# Designing a minibinder for a Hyphomicrobiales host attachment protein

Target, host attachment protein from Hyphomicrobiales (possibly a single domain): MQLSLPHDALVVVCDARRALFLRNEGDELFPNLQVERHAEAPENGVDAAAGTDRPGRRQNAVGPASAVESADRHREAKVQFAEETMRTLESLHKAMQPPGLVLVAPPRMLAAMRECLADDMRATLLAEVGKDLTKHPVYEIERLLTNA

Starting minibinder: MSEERIKEIFEKLEKYVELGEAPEEFKKFAYENVMELIESGNKGLYKEILRLREVYKNEFSKRAVKFLLNIYKQAQ

The predicted pose of the binder on its target:
């Protein structure tokens, strides 16, 4: 990809488990992505969430266990992390006032993030990349976005 | 990696840093060849980048050397 990132552009690279918030300390010619924030979904949250105060879940647990209840907890955890990621993005965007924003996430998560963008953040949006790049080191993310 | 190849890489890096004519080719060369030097355990790369920083002081060269230092640091 051949993105041109202005100085101080904010690049968010995430999936359902991890989020990297990167700032371009370089410029359009010579990028230099640095980690501003890093977040991970809690691994033990499933066990803690199983005991949450959700009344409807208790009624369903009286009958035989079902794959529907397991899928609901998994989906709920992903939604919760996506919401936390968007809250963090909003906070950083407000604090940094970036001249550009790039979102990098798997296609479904990217669509959900797009729906949650406030108008001021949407106005700075430079690109959306429907890929999970969270497992790459930062210099490879930089290369893939700007010189691949 | 041979001493001749290392010398060729350093000579090309210097030309890119000095001249500034082909920034996209420079970035591609750096991502490919600087990473190869790091992976091979080359001990002279950091010193060469610092030498270039000392020798070339124009605005382009300063930005290009900073780019090389950032790739080096990120790959540690």
């Amino acid at each position: 990809m051949q993105l041109s990132l202005p100085h101080d552009a904010l690049v968010v690279v995430c999936d359902a488990r991890r989020a990297l918030f990167l700032r371009n300390e370089g410029d359009e010619l010579f990028p230099n992505l640095q980690v501003e924030r890093h977040a991970e979904a809690p691994e033990n949250g499933v066990d803690a969430a199983a005991g949450t105060d959700r009344p409807g879940r208790r009624q369903n647990a009286v009958g035989p266990a079902s794959a529907v209840e397991s899928a609901d907890r998994h989906r709920e955890a992903k939604v919760q992390f996506a919401e936390e990621t968007m809250r963090t993005l909003e906070s950083l965007h407000k604090a940094m006032q970036p001249p550009g924003l790039v979102l990098v996430a798997p296609p479904r998560m990217l669509a959900a993030m797009r729906e949650c963008l406030a108008d001021d953040m949407r106005a700075t949006l430079l690109a959306e990349v429907g890929k999970d790049l969270t497992k790459h080191p930062v210099y490879e993310i930089e290369r893939l976005l700007t010189n691949a | 990696m041979s001493e001749e190849r290392i010398k060729e890489i350093f000579e090309k890096l210097e030309k890119y840093v000095e001249l500034g004519e082909a920034p996209e080719e420079f970035k591609k060369f750096a991502y490919e060849n600087v990473m190869e030097l790091i992976e091979s355990g080359n001990k002279g790369l950091y010193k060469e980048i610092l030498r270039l920083r000392e020798v070339y002081k124009n605005e382009f060269s300063k930005r290009a050397v900073k780019f090389l230092l950032n790739i080096y640091k990120q790959a540690q």

Every structure and every change in binding below comes from prediction, not from measurement.

## 1. Mutant Y31W

In the starting design, the initial baseline, binder Y31 on helix 2 hydrogen-bonds to target E142 and rests against R143 and N147. Which predicted bin fits Y31W: stronger binder, weaker binder or no change?

Much weaker binder. W31 lies against target Y139, R143 and N147 but lacks the E142 bond, which extra ring surface apparently cannot replace.

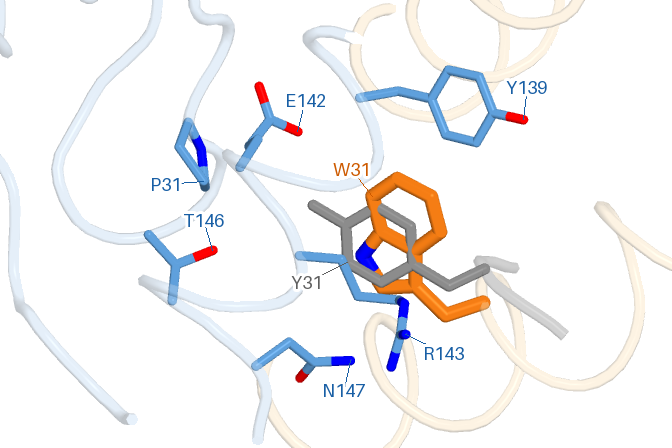
Y31W near target E142, R143 and N147, with the old side chain gray, the new one orange and target residues blue. Here and below, any dashes link polar atoms that lie close in one sampled model; the discussion ignores those that don't recur across predictions.

## 2. Mutant Y31D/A64E/F67V

Binder Y31 bonds to target E142, while A64 and F67 on helix 4 touch target F30. After Y31D/A64E/F67V, how well is the design expected to bind?

Far less well than before. No reliable bound arrangement emerges. New acids beside target E142 and the nonpolar F30 could hurt, as could losing two rings.

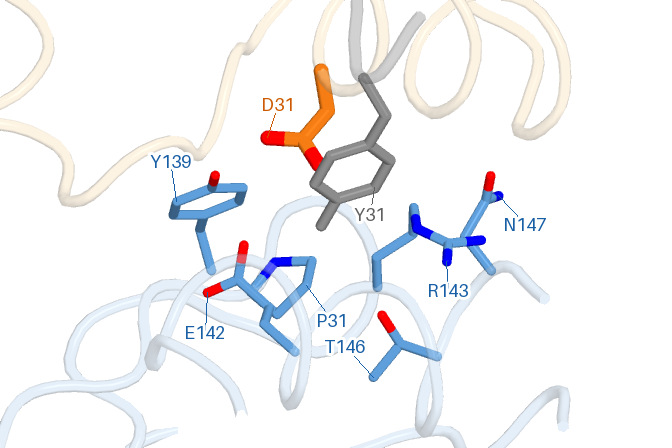
Y31D, overlaid on the baseline pose, near target E142 and R143.

## 3. Mutant Y31L

Binder Y31 meets target E142, R143 and N147. Does Y31L weaken or strengthen the predicted association?

It weakens it greatly, and the binder cannot be placed with confidence. Leucine is hydrophobic, but the site probably needs tyrosine's reach and hydroxyl.

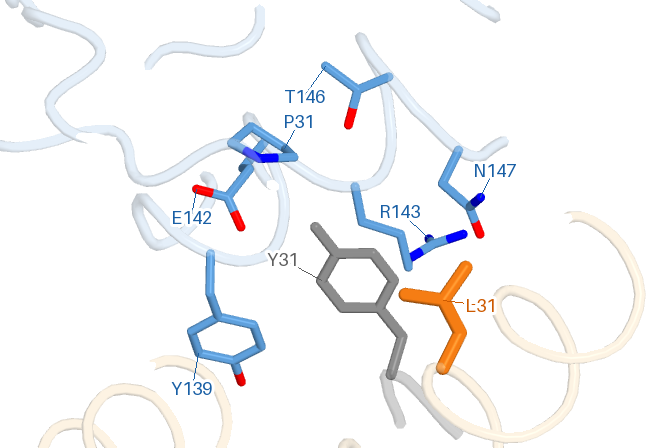
Y31L, overlaid on the baseline pose, near target E142, R143 and N147.

## 4. Mutant E24D/Y31F/F67Y

Binder E24 and Y31 on helix 2 hydrogen-bond to target N147 and E142 respectively, and F67 touches target F30. Might E24D/Y31F/F67Y reduce the predicted hold on the target?

Yes, sharply, leaving the pose uncertain. Each swap looks conservative. Losing the Y31 hydroxyl is a plausible cause, but the other two may contribute.

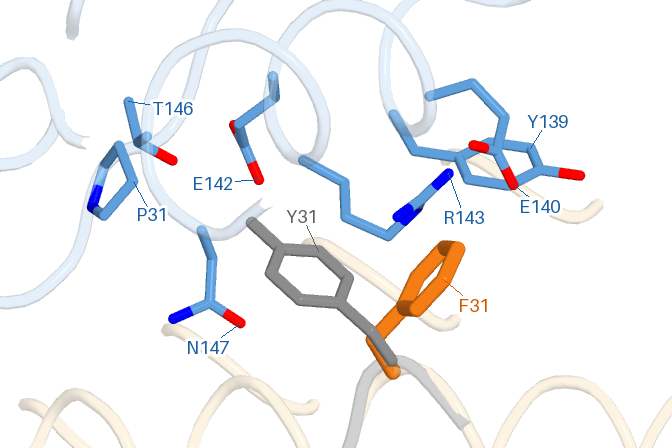
Y31F, overlaid on the baseline pose, near target E142 and N147.

## 5. Mutant K28Y/R63Y/A64W

Binder K28 on helix 2 grazes target N147. On helix 4, R63 forms a salt bridge with target D27 and touches L29 and F30, while binder A64 also meets F30. Is K28Y/R63Y/A64W predicted to be stronger, weaker or unchanged as a binder?

Much weaker, with no dependable pose. The salt bridge is no longer possible, and bulky rings may crowd the target's loop.

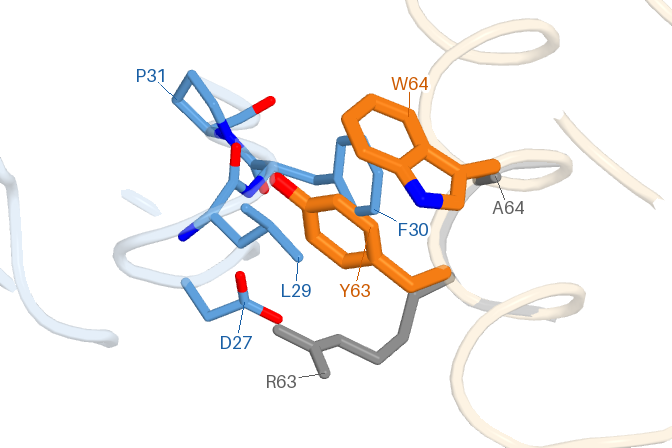
R63Y and A64W, overlaid on the baseline pose, near target D27, L29 and F30.

## 6. Mutant I71L

Binder I71 on helix 4 has no consistent contact with the target. After I71L, how well is the design expected to bind?

Better than before, so I71L joins the baseline. L71 brushes target Y139 and E142, binder E39 gains a hydrogen bond to Y139, and binder A64 loses contact with target F30. Leucine's different branching may let the helices settle more favorably.

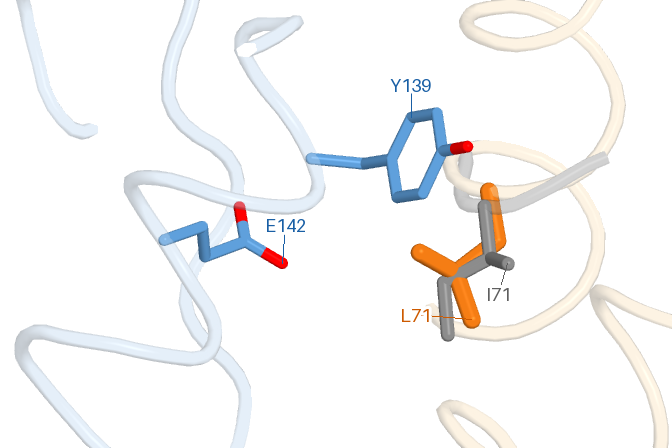
I71L near target Y139 and E142.

## 7. Mutant Y31W/F67R/N70L

Binder Y31 bonds to target E142, while F67 and N70 on helix 4 touch target F30 and N32 respectively. Does Y31W/F67R/N70L weaken or strengthen the modelled association?

It weakens it greatly, and the new contacts are unclear. Y31W is unfavorable alone, and a charge beside target F30 may add to the cost.

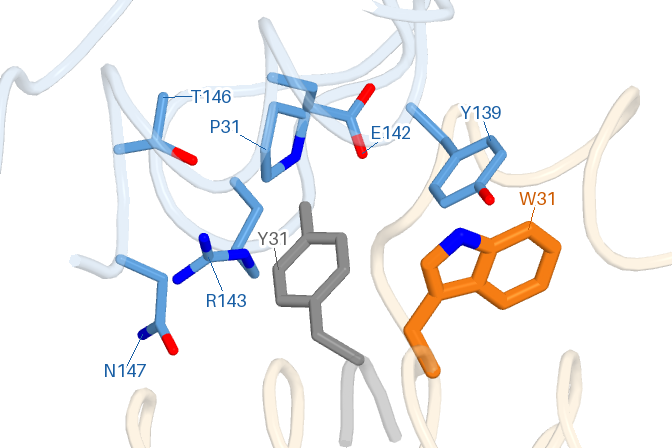
Y31W, overlaid on the baseline pose, near target Y139, E142 and R143.

## 8. Mutant K27T/F67L/Q74M

Binder K27 on helix 2 hydrogen-bonds to the backbone of target L29. On helix 4, F67 touches target F30, and Q74 bonds to target L33 and Y139. Would K27T/F67L/Q74M reduce the predicted hold?

Yes, by a wide margin, with no trustworthy pose. Threonine is probably too short to reach the L29 backbone, though the three effects cannot be separated.

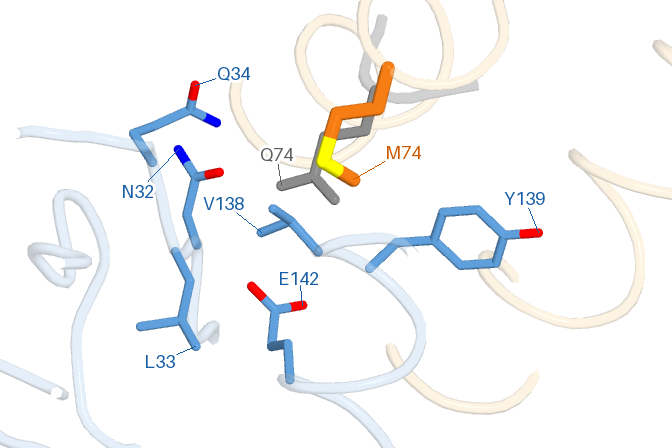
Q74M near target L33, V138 and Y139.

## 9. Mutant E24Y

Binder E24 hydrogen-bonds to target N147. Where does the prediction sort E24Y: stronger binder, weaker binder or no change?

Much weaker binder. The pose shifts, with Y24 bonding to target E140 and lying against Y139 and R143. Binder K27 leaves target L29 for P31 and E142. The new contacts apparently do not make up for disturbing the original fit.

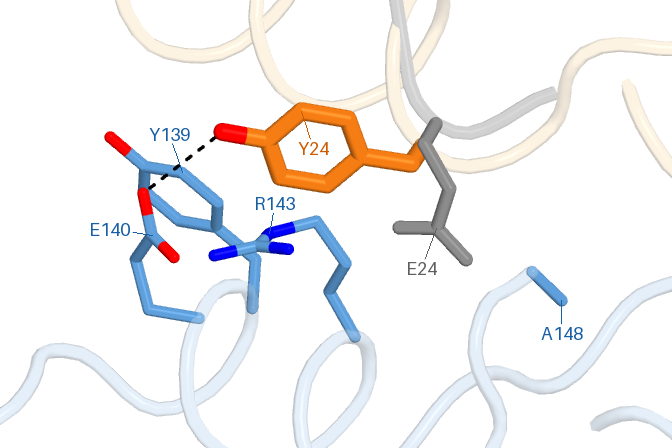
E24Y near target Y139, E140 and R143, with the old binder overlaid on the new pose.

## 10. Mutant K27Y

Binder K27 bonds to the target's L29 backbone and lies along L29 and F30. After K27Y, how good is the predicted binding?

Far poorer than before, and the binder's placement is uncertain. A rigid ring probably cannot mimic lysine's flexible chain and hydrogen-bonding tip.

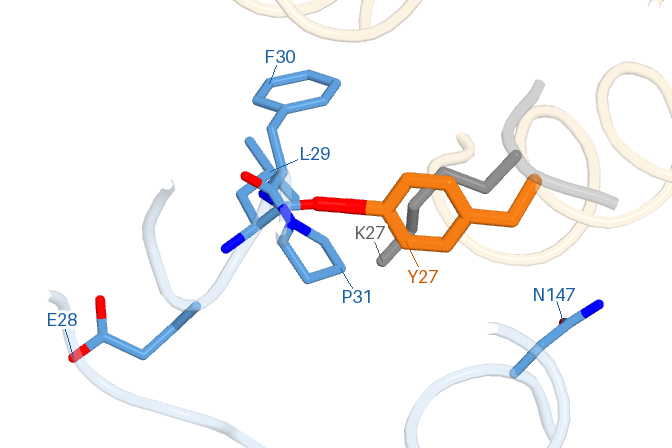
K27Y near target L29 and F30.

## 11. Mutant K28L/E39R/F67I

Binder K28 bonds through its backbone to target N147, E39 on helix 2 bonds to target Y139, and F67 touches target F30. Does K28L/E39R/F67I weaken or strengthen the computed association?

It weakens it severely, leaving no reliable pose. Losing the ring at 67 or reversing the charge at 39 could matter, but neither is isolated.

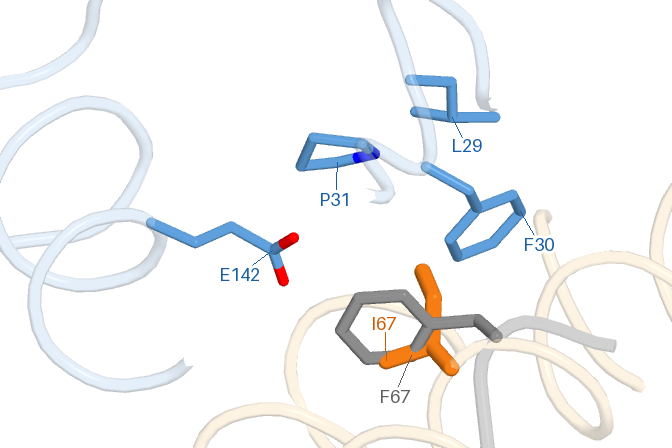
F67I, overlaid on the baseline pose, near target F30 and P31.

## 12. Mutant K27G

Binder K27 engages target L29 and F30. If one may ask, does K27G reduce the predicted hold?

Yes, greatly. G27 makes no lasting target contact, and bonds to target N147 and from binder E39 to target Y139 disappear, although others form. Together with K27Y, this suggests that lysine's grip on the loop matters. Glycine may also loosen the helix.

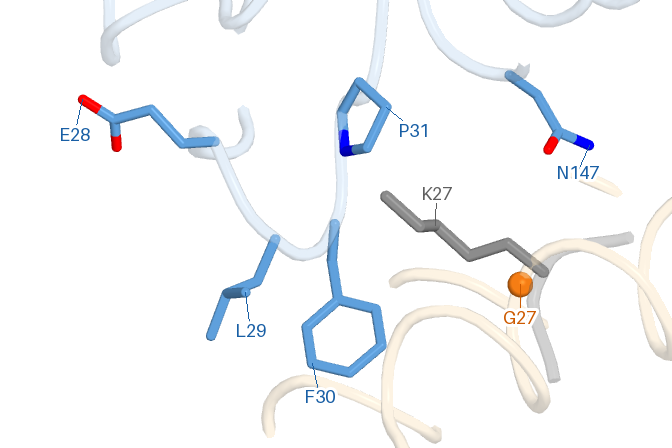
K27G near target L29, F30 and N147.

## 13. Mutant F26V

Binder F26 on helix 2 sits against target F30. Which predicted bin takes F26V: stronger binder, weaker binder or no change?

Much weaker binder, without a well-defined pose. Valine is probably too small to cover the target's ring.

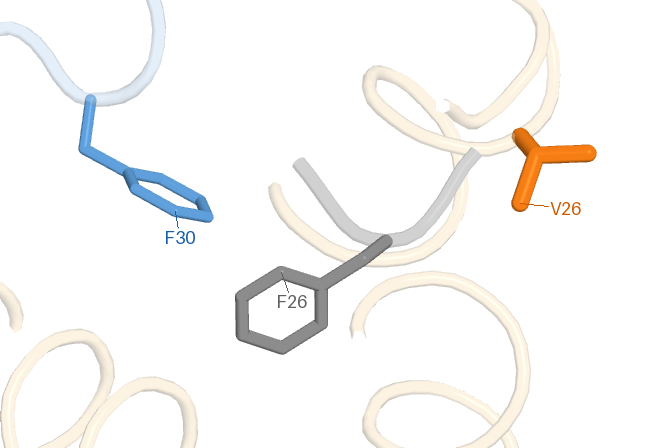
F26V, overlaid on the baseline pose, near target F30.

## 14. Mutant L19A/K28E/M35P

Binder L19 on helix 1 has no regular target contact. On helix 2, the K28 backbone bonds to target N147, and M35 touches target Y139. After L19A/K28E/M35P, how well is the design expected to bind?

Far better than before, and all three swaps join I71L in the baseline. E28 forms a salt bridge with target R143 and hydrogen-bonds to N147, while binder A19 still has no regular partner. Binder P35 and L71 rest on target Y139, which loses its bond to binder E39. Turning a positive charge negative beside R143 is an appealing explanation, but no swap is tested alone.

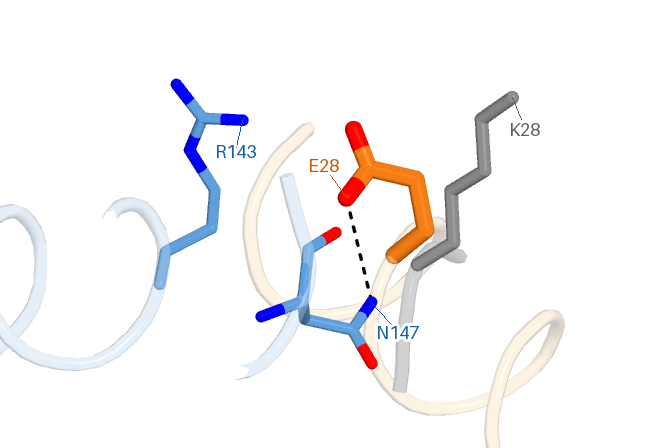
K28E near target R143 and N147.

## 15. Mutant Q74S

Binder Q74 hydrogen-bonds to target L33 and Y139 and leans on V138 and Y139. Does Q74S weaken or strengthen the predicted association?

Neither to any clear degree, so the baseline keeps Q74. S74 only skims target V138 and Y139, suggesting that glutamine's contacts add little.

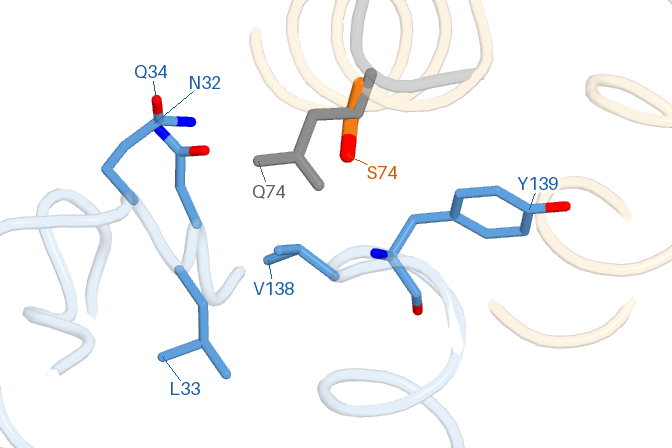
Q74S near target L33, V138 and Y139.

## 16. Mutant R63M

Binder R63 pairs with target D27 and rests against F30. Does R63M reduce the modelled hold?

No, it is about the same, and R63 stays in the baseline. M63 still touches target F30, so the salt bridge seems dispensable when a long, neutral side chain takes over.

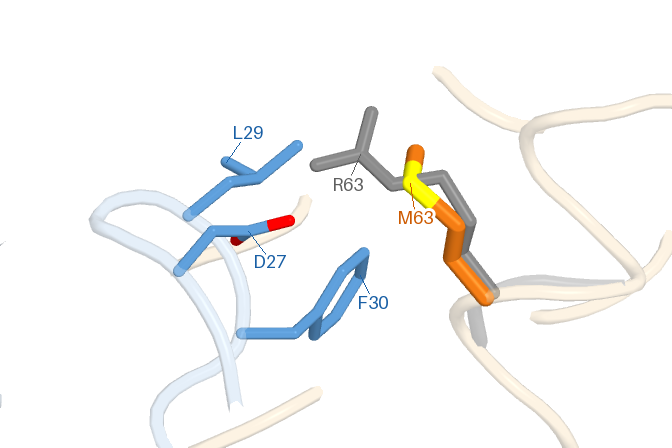
R63M near target D27, L29 and F30.

## 17. Mutant R63E

Binder R63 offers its charge to target D27 and its flank to F30. How does the prediction classify R63E: stronger binder, weaker binder or no change?

Weaker binder. E63 still touches target F30 but puts a negative charge near D27. Since methionine is tolerated, repulsion is a likelier cause than the missing salt bridge.

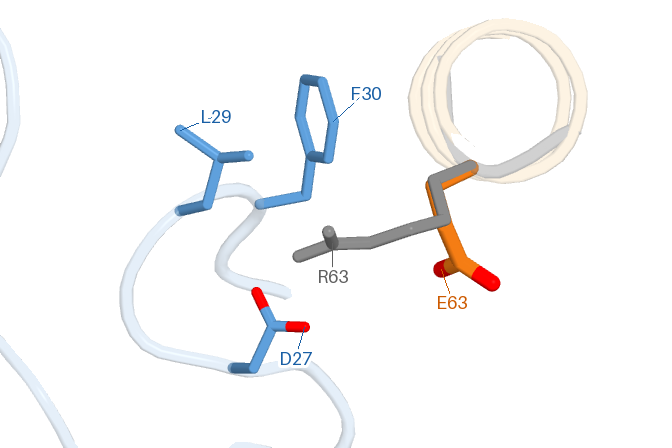
R63E near target D27, L29 and F30.

## 18. Mutant Y31Q

Binder Y31 still bonds to target E142 and lies against E142, R143 and N147. After Y31Q, how well is the design predicted to bind?

Far less well, with no convincing pose. Glutamine can donate hydrogen bonds but has no ring. Alongside tryptophan and leucine, it points to a need for ring and hydroxyl together.

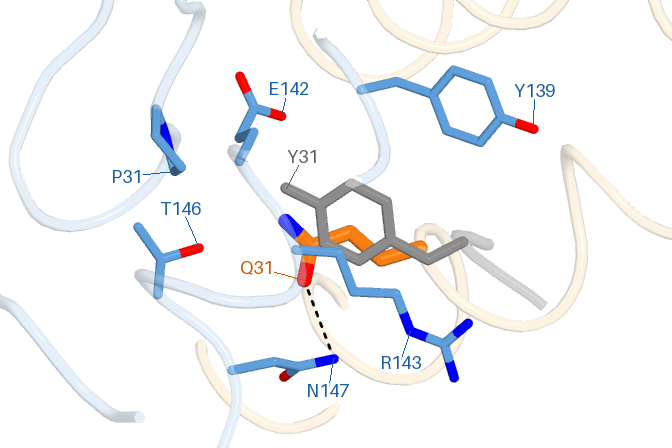
Y31Q, overlaid on the baseline pose, near target E142, R143 and N147.

## 19. Mutant E28K/P35M/R53K

Binder E28 engages target R143 and N147, binder P35 touches target Y139, and R53 on binder helix 3 has no consistent target contact. Does E28K/P35M/R53K weaken or strengthen the predicted association?

It weakens it greatly. K28 loses the salt bridge and bonds to target N147 only through its backbone, while M35 still touches target Y139. Because A19 remains, the earlier gain probably comes from position 28, 35 or both, though R53K clouds the comparison.

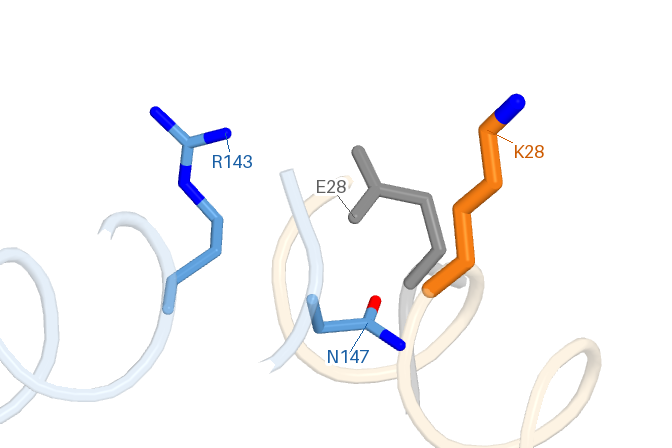
E28K near target R143 and N147.

## What this target wants from a binder

The best design is mutant 14, which carries L19A/K28E/M35P/I71L. It has a confidently modelled interface and is predicted to bind far better than the start.

Final sequence: MSEERIKEIFEKLEKYVEAGEAPEEFKEFAYENVPELIESGNKGLYKEILRLREVYKNEFSKRAVKFLLNLYKQAQ

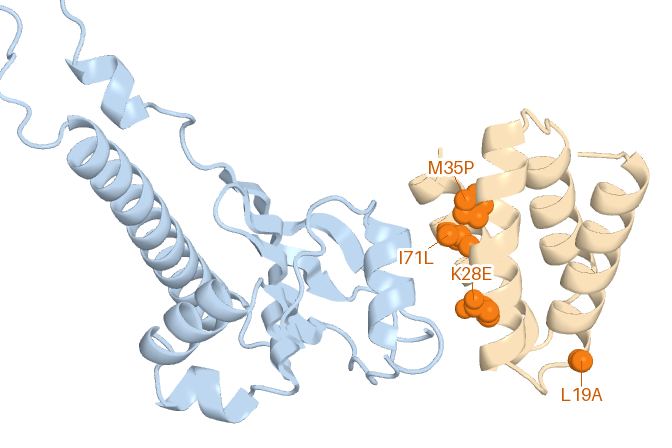
The final complex, with the target pale blue, the binder pale orange and side chains that differ from the start as orange spheres.

At the target's L29–F30 loop, the predictions favor an aromatic F26 and a long, hydrogen-bonding K27 on the binder. Binder F60 and F67 also cover F30, although F60 is never varied and F67 only in combination. Position 63 accepts arginine or methionine.

Around target Y139 to N147, they favor binder Y31, bonded to target E142, and acidic E28 facing target R143, introduced together with P35. Binder P35 and L71 supply nonpolar contact with target Y139, while position 74 tolerates glutamine or serine.

The predictions argue against replacing binder Y31 or K27, shrinking F26, placing tyrosine at 24, or setting an acid at 63 beside target D27.